The target is Hcp, a secreted protein of the type VI secretion system from Bosea, and the binder is a nanobody. Each chain is numbered sequentially as shown.

Target: MAAEDIHLKLESPSVEGDSTVKGHEKELALQSWSFGANQTASMHEATGGGKGKSSFSDVQCFMRADTASVTLLQFLAKGTHIGKGTLIQRKAGDKPLDFVTLIMEEIIVSSVSLSGSGDEATVSFSLNFAKFEYKFAAQDAKGNKGKEPSFKYDIAKVDAA

Starting nanobody: QVQLAESGGGLVQAGGSLRLSCAASGRTSNLYAMGWFRQAPGKERDFVAGIRWFSGTTYYADSVKGRFTITRDNYKNTLYLQMDSLKPEDTAVYYCKGLVRKSGTQGTDDVWGQGTLVTVSS

Folding the sequences together gives this model.
């Protein structure tokens, strides 16, 4: 169940994987992902945004190797710019809920690591991007989709001195 | 790994025009965006115009809208600023800035050119 619960679609140019899940055909089926942020704080009476600076990690992704592994490595080597990426994580049930959505724009593949053991191969890769939107959908007591707040951030704001 | 080299500054009369260039070299696939800033005597460094490197989306300070045009040539990796209808208030050192992807994180490194002086005489 876990490997079919998380999908990543990369577009413009596409990176096609082997997923056969309805609505996510040829997307990358991830086993896990991670993404983080930090805020630097000034010891000298920080008063907010002008003194502190946010940083966000690359998105780290882990999957069983599939045909996308070749494309990811090619894009890493060439520095290929990918226009958009959409990561969706779904809770299973009678009516599945997409509870995490991470939309990334202006993406490059920043690392690819391939590993093999026995009859298995896996791929770890990371995505660097210029802007993102993170959405999280709450589930109410009846299992229906509740509120879905979002946070948008543009890492590449050119007008900051 | 990205280096910026500016050119095109000089002396020009009010109402005149000038075109600044900024050549980017090195790992230019790492550029998010580029822009121009200026610093007048006794003032802070101010944003003038910017462009997202791959999409081409442009941004302008209110003080230069309609007079200045930012463009880029992805093939030559060169940023341009066409400055028209120049005023004495545009006199400043103009700096090219690149926003470069950080290795392993989503933050940016700022890369600056050396600056080029633009003097607009009345």
């Amino acid at each position: 169940m876990a490997a079919e619960d998380i999908h990543l679609k990369l577009e413009s140019p596409s990176v096609e994987g082997d997923s056969t899940v309805k609505g996510h055909e040829k997307e990358l089926a991830l086993q896990s992902w991670s993404f983080g942020a930090n805020q630097t704080a000034s010891m000298h009476e920080a008063t907010g945004g002008g003194k502190g600076k946010s940083s966000f990690s690359d998105v780290q992704c882990f999957m069983r190797a599939d045909t996308a592994s070749v494309t990811l490595l090619q894009f890493l080597a060439k520095g290929t710019h990918i226009g958009k990426g959409t990561l969706i994580q779904r809770k299973a049930g009678d009516k599945p809920l997409d509870f995490v959505t991470l939309i990334m724009e202006e993406i490059i593949v920043s690392s690819v690591s391939l590993s093999g053991s026995g009859d298995e191969a896996t791929v770890s890769f990371s995505l660097n991007f210029a802007k993102f939107e993170y959405k999280f959908a709450a589930q109410d007591a009846k299992g229906n989709k509740g509120k879905e707040p979002s946070f948008k951030y543009d890492i590449a704001k050119v007008d900051a001195a | 790994q990205v280096q910026l080299a500016e050119s095109g500054g000089g002396l020009v009369q009010a109402g005149g025009s000038l075109r600044l260039s900024c050549a980017a070299s090195g790992r230019t696939s790492n550029l998010y965006a580029m822009g121009w800033f200026r610093q007048a005597p006794g003032k802070e460094r101010d944003f003038v115009a910017g462009i997202r490197w791959f999409s081409g989306t442009t941004y302008y300070a209110d003080s230069v809208k309609g007079r200045f045009t930012i463009t880029r040539d992805n093939y030559k990796n060169t940023l341009y600023l066409q400055m028209d209808s120049l005023k004495p208030e545009d006199t400043a050192v103009y700096y090219c800035k690149g926003l470069v992807r950080k290795s392993g994180t989503q933050g940016t490194d700022d890369v600056w050119g050396q600056g080029t002086l633009v003097t607009v005489s009345s």

The starting design lays CDR3 against target strands around Phe56 and Asn128, while CDR1, CDR2 and framework residues cover the target's tail, Asp154 to Ala161. All structures, and every rise or fall in binding, come from computation and have not been checked by measurement. Each step makes swaps in the nanobody and is compared with the baseline, the best design so far.

## Step 1: Positions 32 and 101

The swaps are Tyr32 to Ile and Arg101 to Asn. Tyr32 in CDR1 hydrogen-bonds to target Asn128 and the Phe129 backbone. Arg101 in CDR3 lies against target Ile108 and bonds to Asn128 and the Glu106 backbone.

The modelled interface deteriorates, and no reliable pose emerges. Both replacements are shorter and may fail to reach these partners.

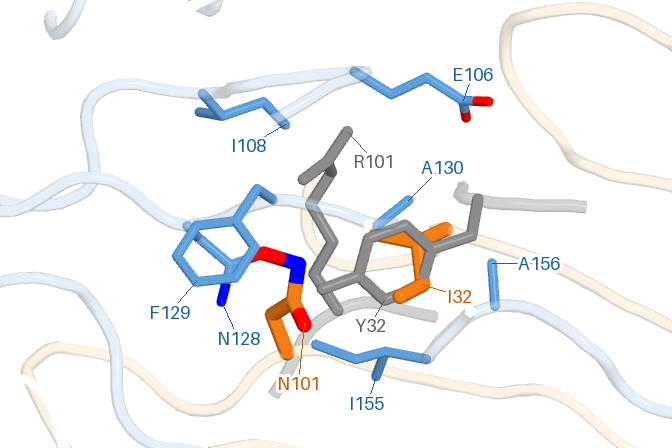
Tyr32 to Ile and Arg101 to Asn near target Glu106, Ile108 and Asn128, with old side chains gray, new ones orange and target residues blue. These views use one predicted model apiece and draw its polar contacts as dashes; the text goes by what most predictions agree on, which may be fewer bonds.

## Step 2: Positions 101 and 105

Arg101 to Tyr accompanies Thr105 to Tyr, at a CDR3 residue whose backbone bonds to target Asn128.

Predicted affinity falls. The binder's placement is uncertain; two rigid rings may suit this polar patch poorly.

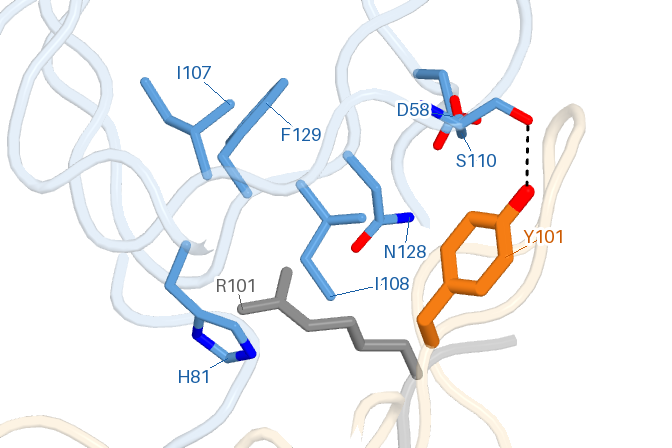
Arg101 to Tyr near target Ile108 and Asn128.

## Step 3: Position 104

Gly104 to Ala changes a CDR3 residue that only grazes target Asp58.

Predicted affinity is about level, and the baseline stays. The pose shifts and Ala104 forms a backbone bond with Asp58, but lost contacts with target Val158 and Glu106 may offset it.

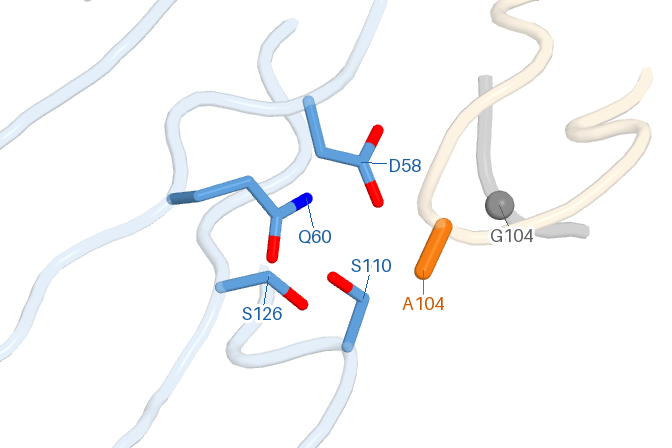
Gly104 to Ala near target Asp58 and Gln60.

## Step 4: Positions 52, 106 and 108

This step combines Arg52 to Leu, Gln106 to Tyr and Thr108 to Met. Arg52 in CDR2 forms salt bridges with target Glu106 and Asp154. In CDR3, Gln106 bonds to target Phe56, Ser57, Asp58, Leu127 and Phe129, and Thr108 touches Ile155.

The combination is expected to hurt binding and yields no dependable pose. Losing so many polar contacts is a plausible cause.

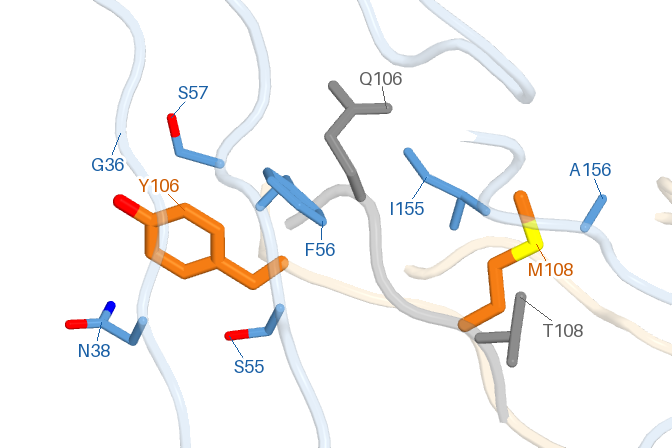
Gln106 to Tyr and Thr108 to Met, overlaid on the earlier pose near target Phe56, Ser57 and Ile155.

## Step 5: Position 54

Phe54 to Asn replaces a CDR2 ring resting on target His81.

The modelled interface improves, making this the baseline. Asn54 still touches His81, and binder Gln106 gains a bond to target Asn128, though Arg101 loses its bond to target Glu106. A small polar group may suit this spot beside an acidic residue better.

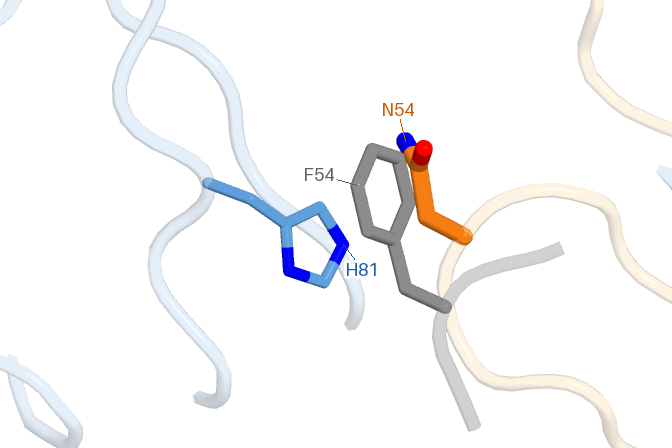
Phe54 to Asn beside target His81.

## Step 6: Positions 34 and 106

The swaps are Met34 to Arg, in CDR1 and scarcely touching target Val158, and Gln106 to Asn, within the CDR3 hydrogen-bond network.

Together they are predicted to diminish binding. Asn106 loses the bonds to target Leu127 and Asn128, probably through shorter reach. Arg34 adds no contact and may disturb the nanobody's core.

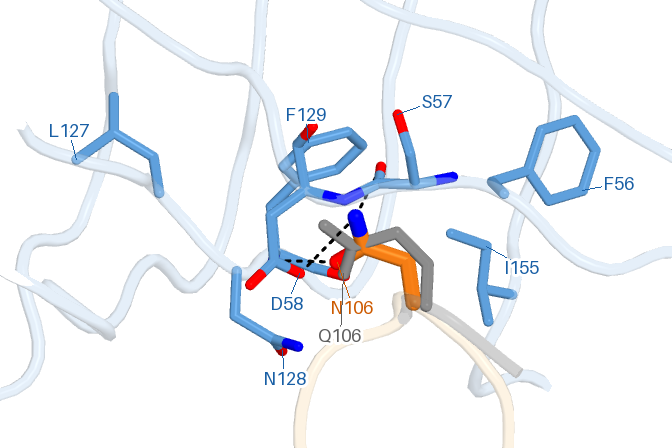
Gln106 to Asn among target Phe56, Asp58, Leu127 and Asn128.

## Step 7: Positions 32, 52 and 102

Tyr32 to Met, Arg52 to Glu and Lys102 to Gly are made together. Tyr32 bonds to target Asn128 and covers Ala130, Ile155 and Ala156. Arg52 pairs with target Glu106 and Asp154, while Lys102 in CDR3 has no steady partner.

Predicted affinity rises, and all three enter the baseline. Met32 rests on Ala130, and Glu52 forms a salt bridge with target Lys131, despite nearby Asp154. The Gly102 backbone bonds to Asn128, and binder Asn54 trades His81 for a bond to Glu106. The mixed charges here apparently accommodate either sign at position 52, but no single swap can be credited.

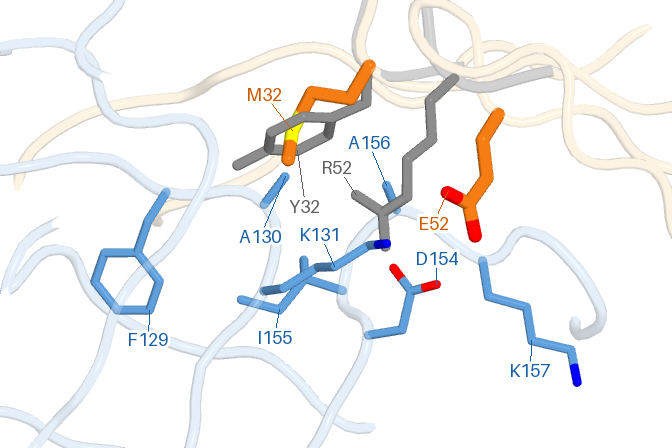
Tyr32 to Met and Arg52 to Glu near target Ala130, Lys131 and Asp154.

## Step 8: Positions 59 and 107

Tyr59 to Gly removes a CDR2 ring lying against target Lys157. Gly107 to Ala alters a CDR3 residue whose backbone bonds to target Phe56 and Asn128.

The modelled interface deteriorates sharply. Ala107 keeps both bonds, but Gly59 makes no steady contact, and other contacts with target Val158 and Asp159 disappear. A looser hold on the tail may be responsible, as may strain from the added methyl.

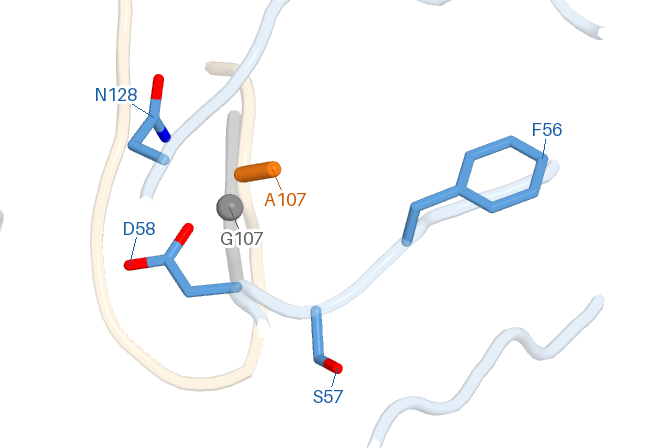
Gly107 to Ala near target Phe56 and Asn128.

## Step 9: Position 99

Leu99 to Ile changes a CDR3 side chain nestled against target Ala156 and Val158.

This swap is expected to hurt binding. Ile99 keeps both partners, but binder Ala33 loses Val158 and Glu52 approaches the like-charged target Glu106. Branching nearer the backbone may unsettle the fit.

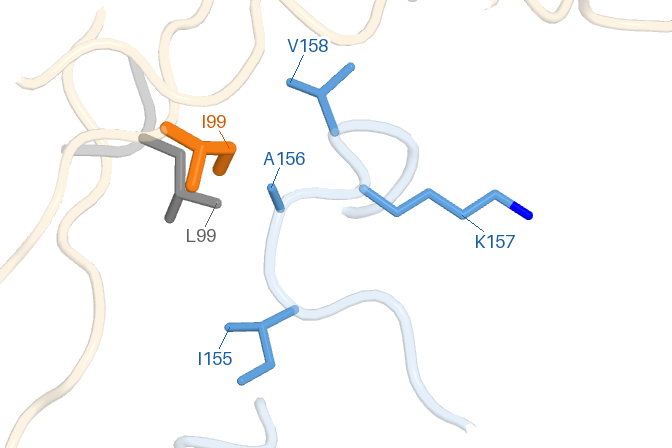
Leu99 to Ile against target Ala156 and Val158.

## Step 10: Positions 34, 99 and 104

The swaps are Met34 to Leu, Leu99 to Pro and Gly104 to Gln. Met34 brushes target Val158, Leu99 contacts Ala156 and Val158, and the Gly104 backbone now bonds to Asp58.

Predicted affinity falls steeply. Gln104 gains a bond to target Ser111, but binder Asn54 loses its bond to Glu106, and Lys97 loses Val158. Pro99 retains its contacts yet may distort the base of CDR3.

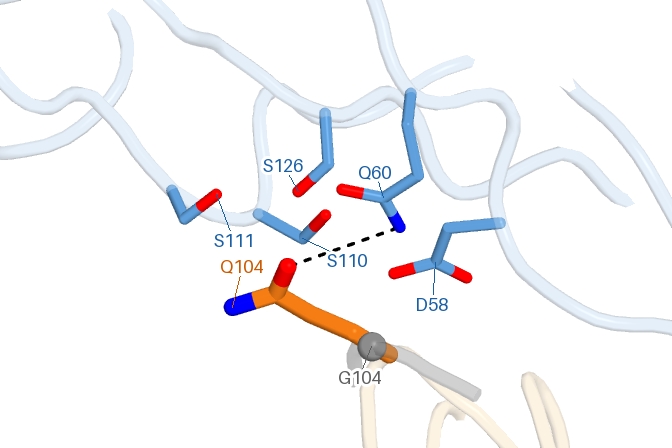
Gly104 to Gln near target Asp58, Ser111 and Ser126.

## Step 11: Position 102

Gly102 to Ala tests a residue whose backbone bonds to target Asn128.

The modelled interface is about as good as before, and glycine stays. Ala102 has no steady contact, suggesting that this bond contributes little.

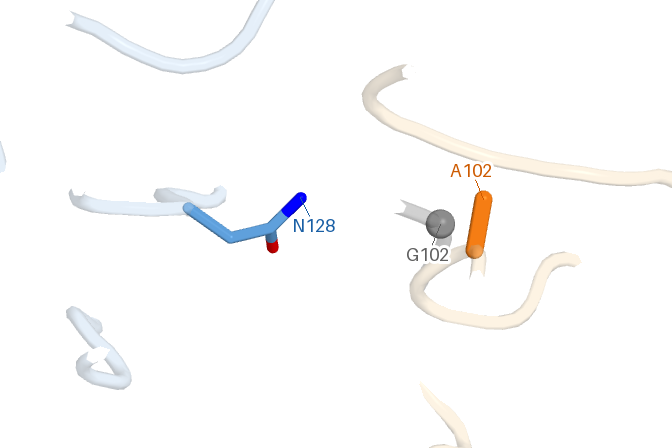
Gly102 to Ala near target Asn128.

## Step 12: Positions 52 and 101

Glu52 to Tyr removes the partner of target Lys131. Arg101 to Phe replaces the side chain that again contacts target Glu106, Ile108 and Asn128.

The pair is predicted to diminish binding greatly, with no trustworthy pose. Neither ring can form a salt bridge, and phenylalanine cannot replace arginine's hydrogen bonds, which may explain the loss.

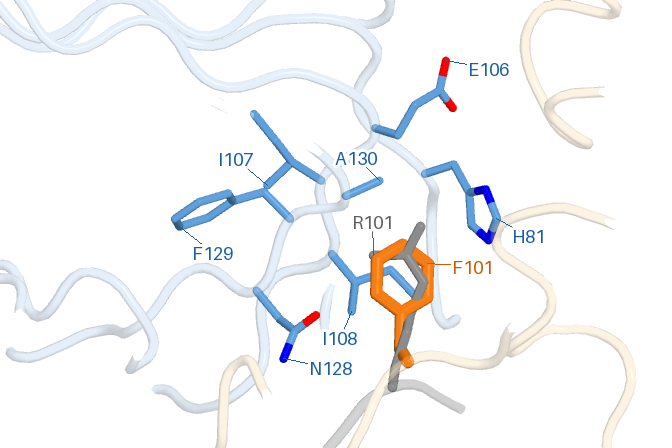
Arg101 to Phe near target Glu106, Ile108 and Asn128.

## Step 13: Positions 101, 107 and 110

Three CDR3 swaps are combined: Arg101 to Tyr, Gly107 to Phe and Asp110 to Trp. Arg101 and Gly107 both bond to target Asn128, and Asp110 forms a salt bridge with target Lys53.

Predicted affinity falls far below the baseline, and the pose is unresolved. The rings probably crowd the loop while removing charged contacts.

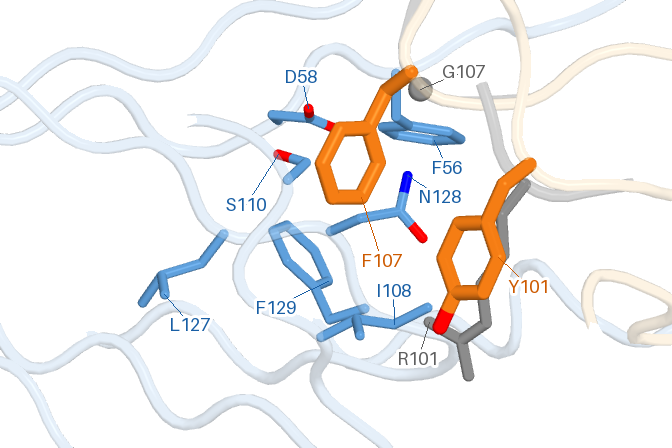
Gly107 to Phe and Arg101 to Tyr, overlaid on the earlier pose near target Phe56, Ile108 and Asn128.

## Step 14: Positions 30 and 105

Asn30 to Arg changes a CDR1 residue without a steady partner, and Thr105 to Gln one that now only skims target Phe56 and Ser57.

The pair is predicted to boost binding and joins the baseline. Arg30 just reaches target Ile108, and Gln105 additionally grazes Gln60. Such light contacts do not explain the gain.

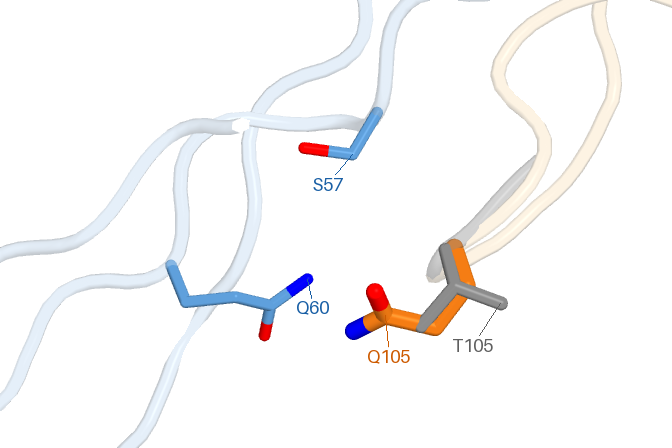
Thr105 to Gln near target Ser57 and Gln60.

## Step 15: Positions 102 and 105

Gly102 to Lys restores the original residue at a position now brushing target Asn128. Gln105 to Phe replaces a light contact with target Phe56, Ser57 and Gln60.

The modelled interface deteriorates severely, leaving no credible pose. Since the starting design binds in the model with Lys102, the ring is the likelier cause, though the surrounding residues have changed.

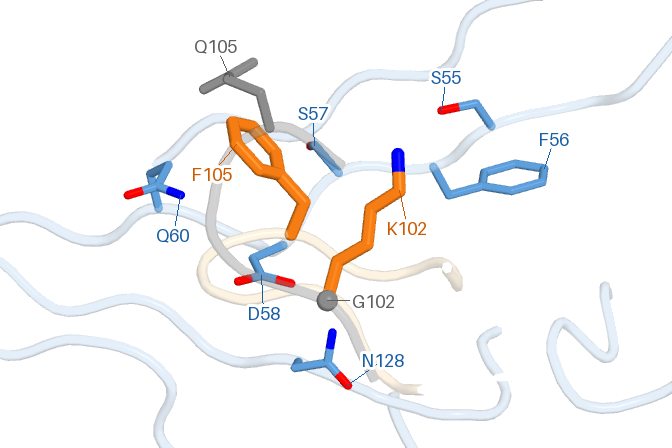
Gln105 to Phe and Gly102 to Lys, overlaid on the earlier pose near target Phe56, Gln60 and Asn128.

## The resulting design

The best design comes from step 14 and carries Arg30, Met32, Glu52, Asn54, Gly102 and Gln105. Its predicted binding is far better than at the start, although confidence in the interface is only moderate.

Final nanobody: QVQLAESGGGLVQAGGSLRLSCAASGRTSRLMAMGWFRQAPGKERDFVAGIEWNSGTTYYADSVKGRFTITRDNYKNTLYLQMDSLKPEDTAVYYCKGLVRGSGQQGTDDVWGQGTLVTVSS

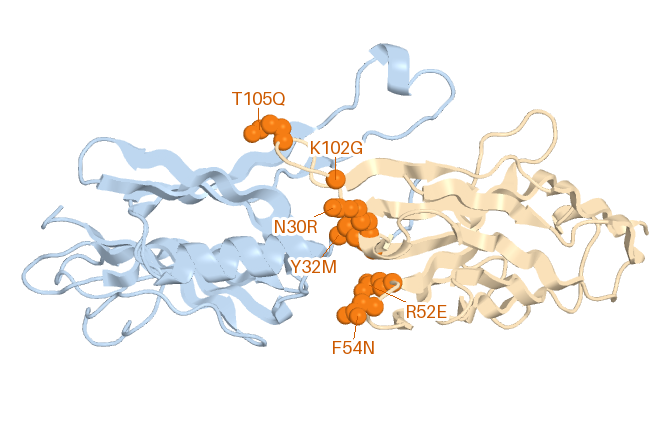
The final complex, with the target pale blue, the binder pale orange and side chains that differ from the start as orange spheres.

## What the predictions favor

The predictions favor nonpolar cover for the target's tail, Ile155 to Ala161, supplied by binder Met32, Ala33, Phe37, Phe47, Tyr59, Leu99 and Trp112. At position 99, leucine is preferred to isoleucine.

Along the strands, they favor a CDR3 whose Gly104 and Gly107 backbones bond to target Asp58, Phe56 and Asn128, with Arg101 spanning Glu106, Ile108 and Asn128. Binder Glu52 and Asp110 pair with target Lys131 and Lys53, and position 54 prefers asparagine to phenylalanine.

They argue against replacing Arg101 or Gln106, removing the Tyr59 side chain, or adding aromatic rings to CDR3. Each of these changes occurs only in combinations, so its individual cost remains uncertain.